Biochemist: What is the target, and what is the starting design?

Structural biologist: The target is a Burkholderiales protein containing a regulator of ribonuclease activity B domain, and the binder is a nanobody, numbered sequentially along its chain. All structures and outcomes here are computed predictions, not assay measurements.

Target: MRKIIVAMAVLFLSTAYADRDALVIQALIANGSDTSKVHEIDFFLDFENLTQANVVAESMESQGFSVKVFENEDQTATIEAKKSLIPTLDNIHRISSYLDKLTTKHGGSYDGWGTEIVE

Starting nanobody: EVQLVESGGGLVEAGGSLRLSCVASGLFFSLYAVAWFRQVPGQEREFVSHIRRSGGRTYYADSVKGRFTISRDNAKNAMYLQMNELKPDDTAVYYCAATYAAPRDYSSPSAYDFWGQGTQVTVSS

Biochemist: How does it sit?

Structural biologist: It spans a helix and a group of strands. The binder's L31, in CDR1, rests on target Y17. In CDR2, R52, R53 and S54 gather around the target's acidic D46 and D111. In CDR3, Y100 and A101 lie against the helix at target L23 and V24, A102 pairs its backbone with target W113 and G114, and R104 forms a salt bridge with target D42.

Biochemist: That is our first baseline. Would you expect the binder mutation R52F to help it engage the target?

Structural biologist: No, it is predicted to hinder engagement. The arginine lies against target F44 and D111 and forms salt bridges with D46 and D111. Phenylalanine offers those carboxylates no charge, which may be why the variant cannot be placed with confidence.

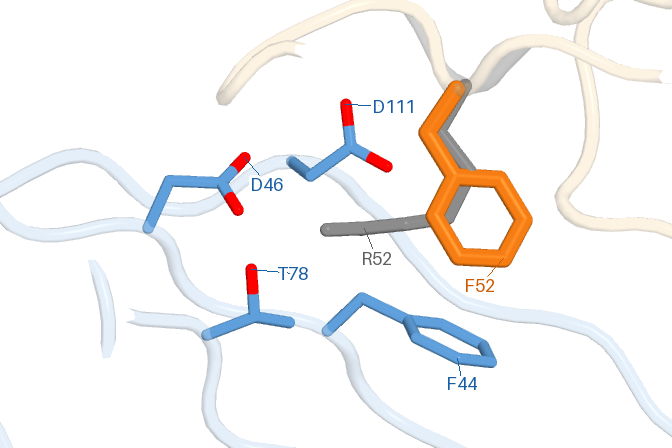
R52F overlaid on the baseline pose near target F44, D46 and D111, with the old side chain gray, the new one orange and target residues blue. Throughout, dashed lines are the polar contacts of just the one model drawn; the text goes by what most predictions agree on, which may be fewer bonds.

Biochemist: How about R52H: better binder, worse, or equivalent?

Structural biologist: Worse, by prediction, and again without a reliable pose. Histidine is polar, but shorter and mostly neutral. Both substitutions suggest that this position needs reach and positive charge, so R52 stays.

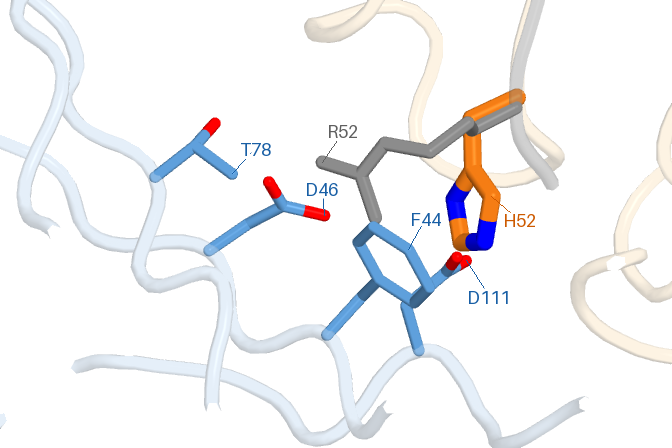
R52H overlaid on the baseline pose near target F44, D46 and D111.

Biochemist: Would A101I, in CDR3, destabilise the complex?

Structural biologist: Yes, the modelled complex is likely destabilised. The alanine sits against target V24. With isoleucine no dependable pose emerges, so I can only infer that a branched side chain is too bulky there. We keep alanine.

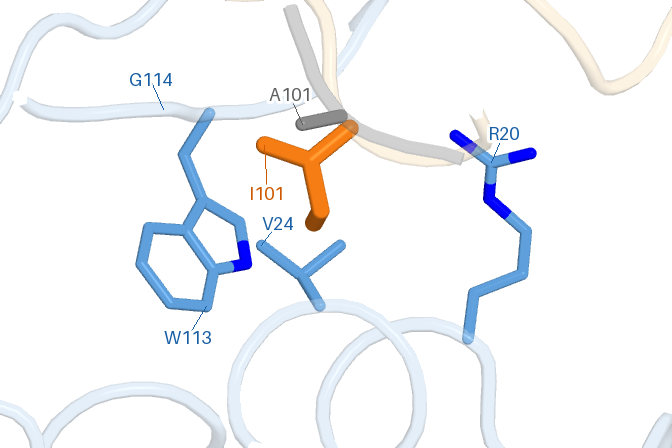
A101I overlaid on the baseline pose near target R20, V24 and W113.

Biochemist: Should L31W, in CDR1, help engagement?

Structural biologist: Yes, the predicted gain is large. Leucine touches only target Y17, whereas tryptophan spreads over A18, D19, R20 and L23, its broad ring plausibly covering more of the helix's start. Elsewhere, binder R57 and D113 gain hydrogen bonds to target T78 and N31 respectively, while binder S54 loses its bond to D46. L31W joins the baseline.

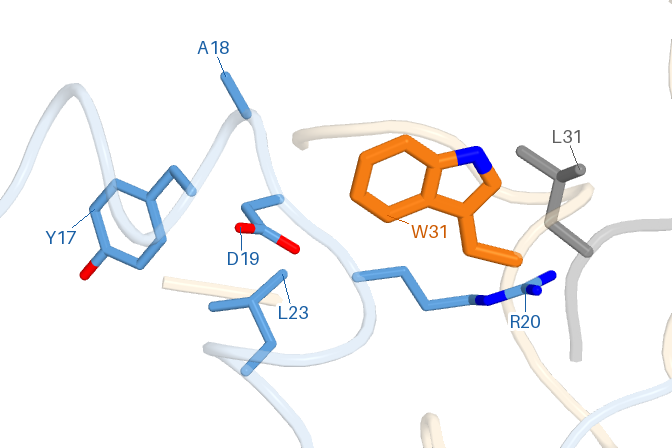
L31W beside target Y17, A18, D19, R20 and L23.

Biochemist: Is R104W better, worse or equivalent?

Structural biologist: It is predicted to be worse. In this baseline, the CDR3 arginine forms salt bridges with target E40, D42 and E116. Tryptophan lies along G114, T115 and E116 instead, and that packing apparently cannot replace charge pairing on so acidic a patch. The baseline stands.

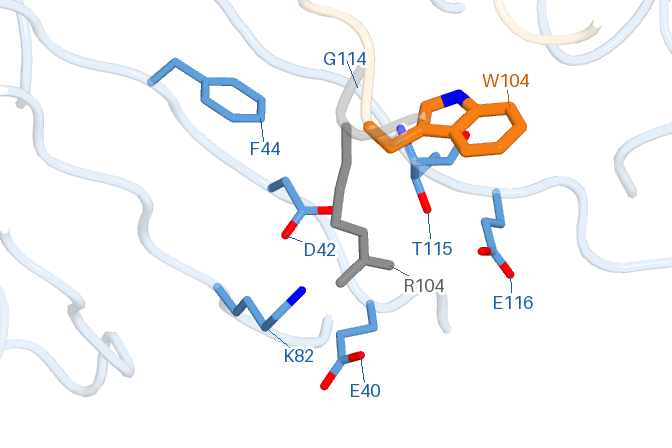
R104W among target E40, D42, G114, T115 and E116.

Biochemist: Would Y32N destabilise the complex?

Structural biologist: Yes, the prediction is a less stable complex. Neither residue at this CDR1 position makes lasting contact with the target. Binder F28 gains contact with target S14 and Y17, and binder W31 leaves D19, but these shifts do not clearly explain the result. The baseline is unchanged.

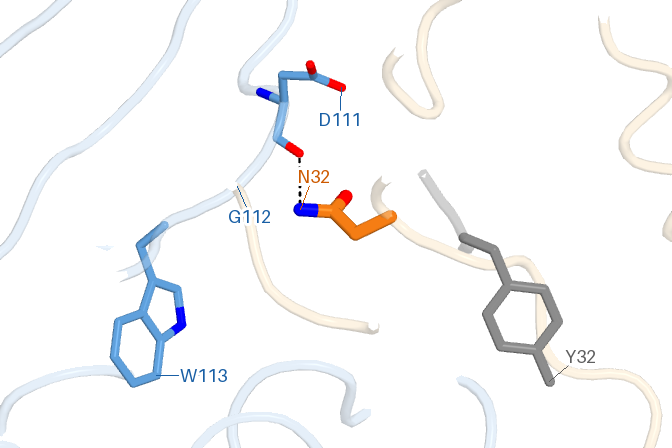
Y32N with target D111, G112 and W113.

Biochemist: Would A102F help the binder engage?

Structural biologist: No, it should hinder engagement badly. The CDR3 alanine nestles against target F44, G112 and W113, with a backbone hydrogen bond to W113. Phenylalanine keeps those neighbours and adds D111, but loses the backbone bond. The ring probably holds the loop too far from the strand to pair with it, so alanine stays.

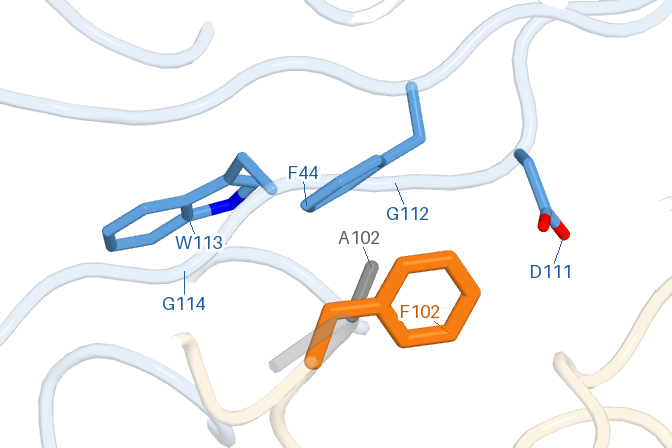
A102F against target F44, D111, G112 and W113.

Biochemist: How do you rate F28Y+Y100S+R104Y?

Structural biologist: A much worse binder in the prediction, with no trustworthy pose. In the baseline, binder F28 only grazes target Y17 and A18, Y100 rests on L23, and R104 pairs with three acidic residues. Losing hydrophobic cover or charge could each hurt, but this trial cannot separate the mutations. None is kept.

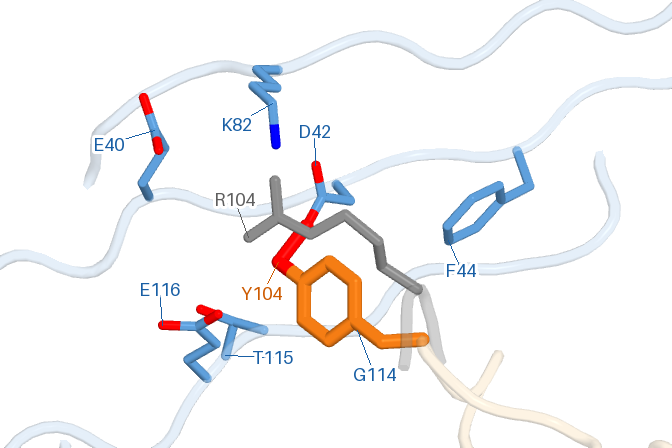
R104Y, one of the three mutations, near target E40, D42 and E116.

Biochemist: Does W31Y destabilise the complex?

Structural biologist: Yes, it is expected to. Tyrosine still reaches target R20 and L23 but gives up A18 and D19, and binder R57 loses its bond to T78. Being aromatic seems insufficient in this pose, where the larger ring covers more surface. Tryptophan remains.

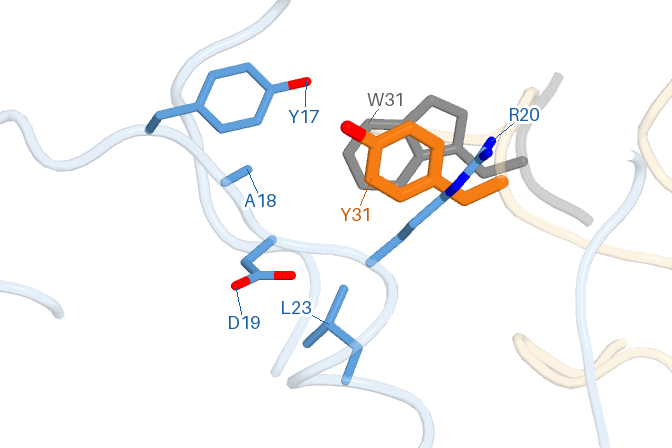
W31Y beside target A18, D19, R20 and L23.

Biochemist: Would you expect Y100L to help?

Structural biologist: No, predicted engagement is about the same. Leucine rests on target L23 just as tyrosine does, suggesting that hydrophobic contact matters here more than the ring or hydroxyl. Elsewhere, binder S54 regains its bond to D46 while R57 loses its bond to T78. The baseline keeps tyrosine.

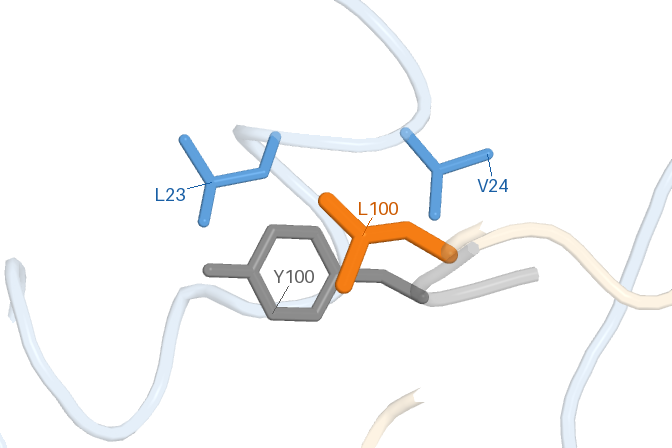
Y100L next to target L23 and V24.

Biochemist: And S30E+Y32N+P103V: better, worse or equivalent?

Structural biologist: Better, as predicted, and the pose shifts. Binder positions 30 and 32 previously have no steady contacts. Now E30 hydrogen-bonds through its backbone to target R20, and N32 bonds to the backbone of target D111. V103, like the proline, only brushes target F44. Binder F29 takes over packing on R20 and L23 from W31, and S54 bonds to D46.

Y32N alone is unfavourable, so any benefit from it depends on its companions, and no single mutation can take the credit. All three enter the baseline.

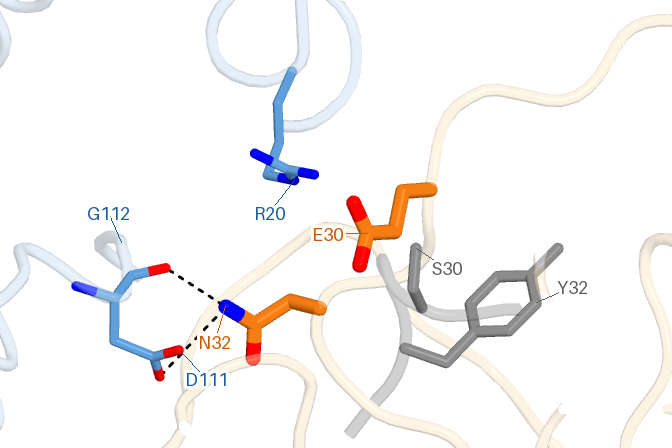
Y32N and S30E near target R20, D111 and G112.

Biochemist: Would N32P+R57Q+V103E destabilise that complex?

Structural biologist: Yes, severely, according to the prediction, which finds no convincing pose. Binder N32 has its bond to the D111 backbone, R57 has a salt bridge to target D46 and a hydrogen bond to T76, and V103 skims F44. The mutations remove a hydrogen-bonding side chain, drop a positive charge and bring an acid toward an acidic surface. Any could contribute, and none is adopted.

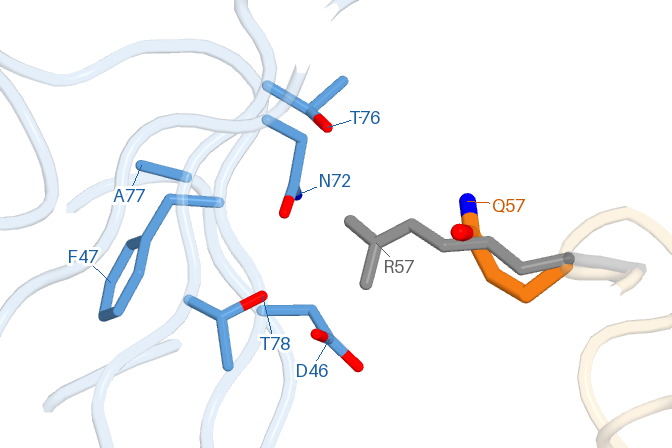
R57Q, one of the three mutations, overlaid on the baseline pose near target D46, T76 and T78.

Biochemist: Should F29R+N32R+R104W help engagement?

Structural biologist: No, it is predicted to hinder it greatly, and the binder's placement becomes uncertain. F29 covers target D19, R20 and L23, N32 bonds to D111, and R104 now forms salt bridges with D42 and E80. R104W is already unfavourable alone on an earlier baseline, but the blame here cannot be apportioned. The baseline holds.

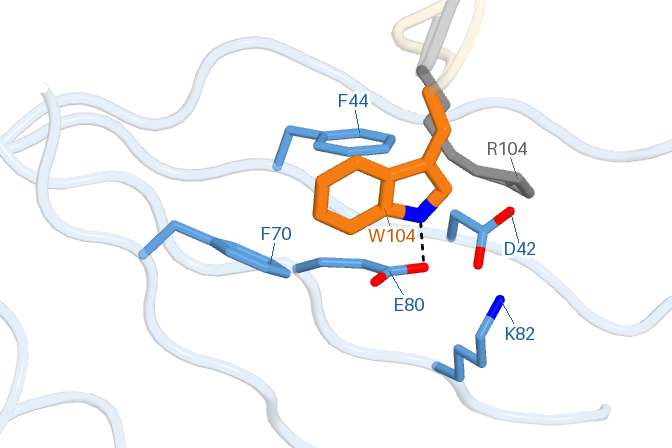
R104W, one of the three mutations, near target D42, F44 and E80.

Biochemist: How does R104D compare?

Structural biologist: It is computed to be much worse. Aspartate still touches target F44, but both salt bridges disappear and its negative charge sits close to E80. The pose shifts, and binder D113 loses its bond to target N31. As with tryptophan, giving up the positive charge looks costly, here probably compounded by repulsion. R104 stays.

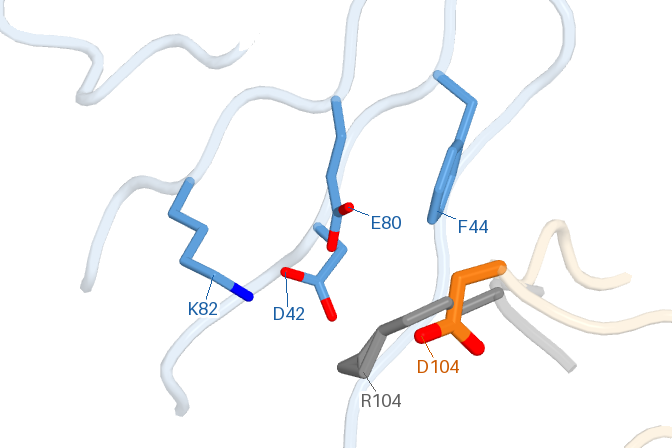
R104D among target D42, F44, E80 and K82.

Biochemist: Would G55R, in CDR2, destabilise the complex?

Structural biologist: No, the modelled complex is likely stabilised. Glycine has no steady contact, and arginine only lightly touches target F47, E48 and T76. Extra positive charge near E48 may suit this acidic region, though no salt bridge appears and such light contacts explain little. Binder D113 also settles against target A27. G55R goes into the baseline.

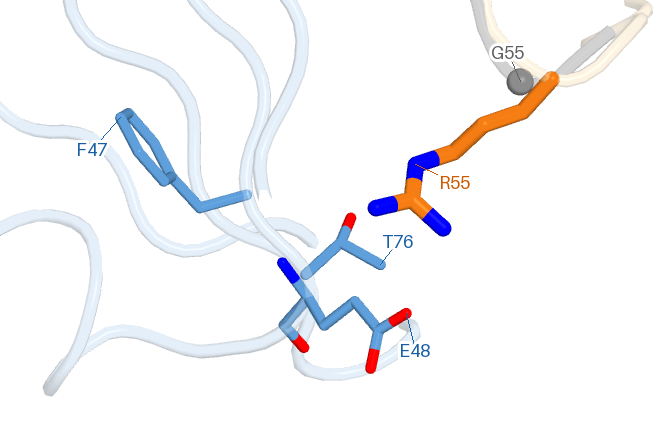
G55R near target F47, E48 and T76.

Biochemist: Would Y106R, in CDR3, help?

Structural biologist: No, it should hinder engagement greatly, even though the tyrosine's hydrogen bond to target D111 becomes a salt bridge. The contacts do not account for that. Perhaps D111, already paired with binder R52 and R53, gains little from another arginine, or the ring supports the loop. We keep tyrosine.

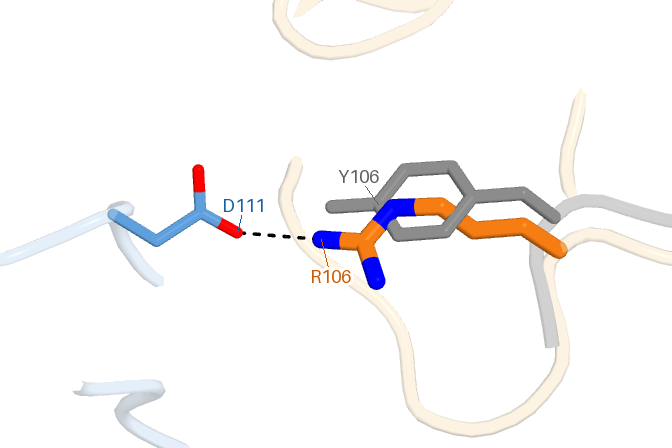
Y106R beside target D111.

Biochemist: Is S54L better, worse or equivalent?

Structural biologist: Far worse, by prediction. The CDR2 serine hydrogen-bonds to target D46, whereas leucine finds no steady partner. The pose shifts, and binder F29 comes away from target A18, R20 and L23. A bulky, greasy side chain seems ill suited to this polar spot, so serine stays.

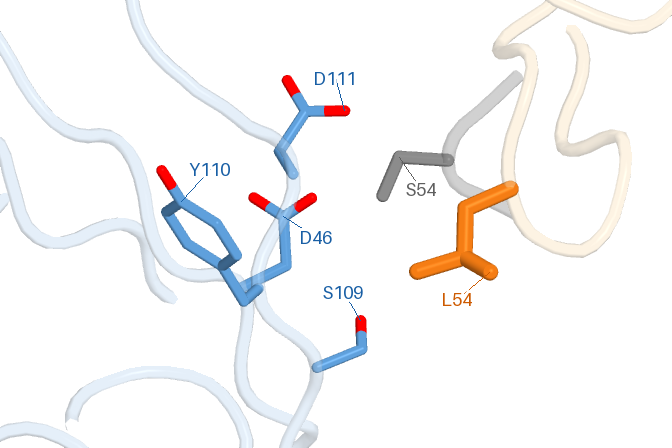
S54L near target D46, S109, Y110 and D111.

Biochemist: Would V34T destabilise the complex?

Structural biologist: Yes, the predicted loss is large, although neither residue at this CDR1 position has steady target contact. The pose shifts: binder F29 loses A18, R20 and L23, while W31 picks up A18 and the Y100 backbone bonds to R20. The effect is presumably indirect, with a hydroxyl disturbing the packing that supports the loop. Valine is retained.

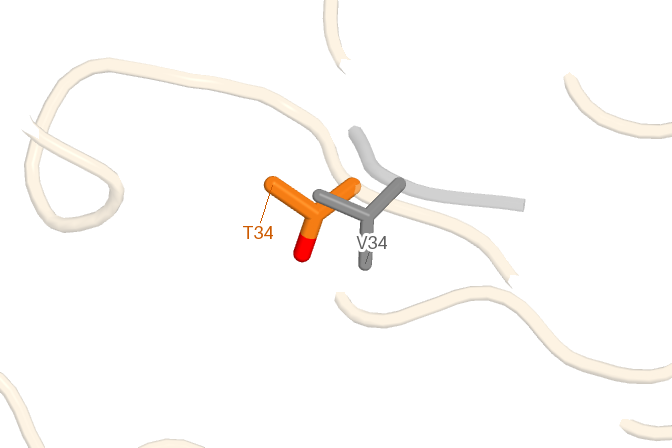
V34T, with no target residue close enough to be drawn.

Biochemist: Which design comes out best overall?

Structural biologist: The one carrying S30E+L31W+Y32N+G55R+P103V. It is predicted to bind far better than the start, and its interface is modelled with confidence.

Final nanobody: EVQLVESGGGLVEAGGSLRLSCVASGLFFEWNAVAWFRQVPGQEREFVSHIRRSRGRTYYADSVKGRFTISRDNAKNAMYLQMNELKPDDTAVYYCAATYAAVRDYSSPSAYDFWGQGTQVTVSS

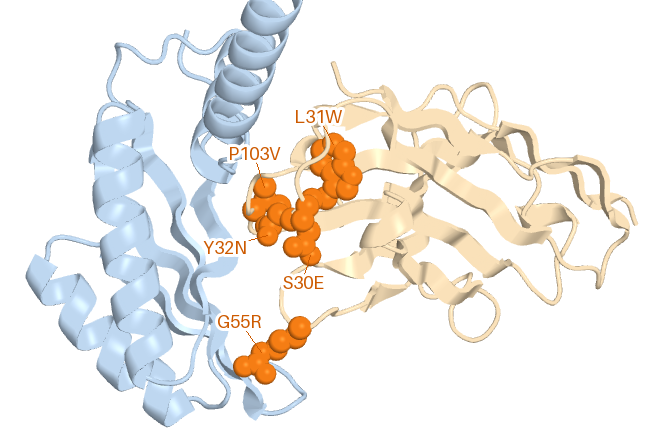
The final complex, with the target pale blue, the binder pale orange and the side chains that differ from the start as orange spheres.

Biochemist: So what does this target want from a binder?

Structural biologist: The predictions favor positive and polar groups facing its acidic strands. Binder R52, R53 and R57, with a small polar S54 and the hydroxyl of Y106, serve target D46 and D111. R104 pairs with target E80, and arginine is also favored at binder position 55.

Around target A18, R20 and L23, they favor hydrophobic cover. Binder W31 does best at its position in the earlier pose, F29 supplies that cover in the final one, and position 100 takes tyrosine or leucine. Binder positions 101 and 102 do best as alanine, probably because they fit closely against target V24 and allow backbone pairing with W113 and G114.

The predictions disfavor bulk at those alanines or at S54, removing the charge of R52 or R104, and a polar threonine in place of V34. Nor is extra positive charge welcome everywhere: even with a new salt bridge, arginine is a poor replacement for Y106.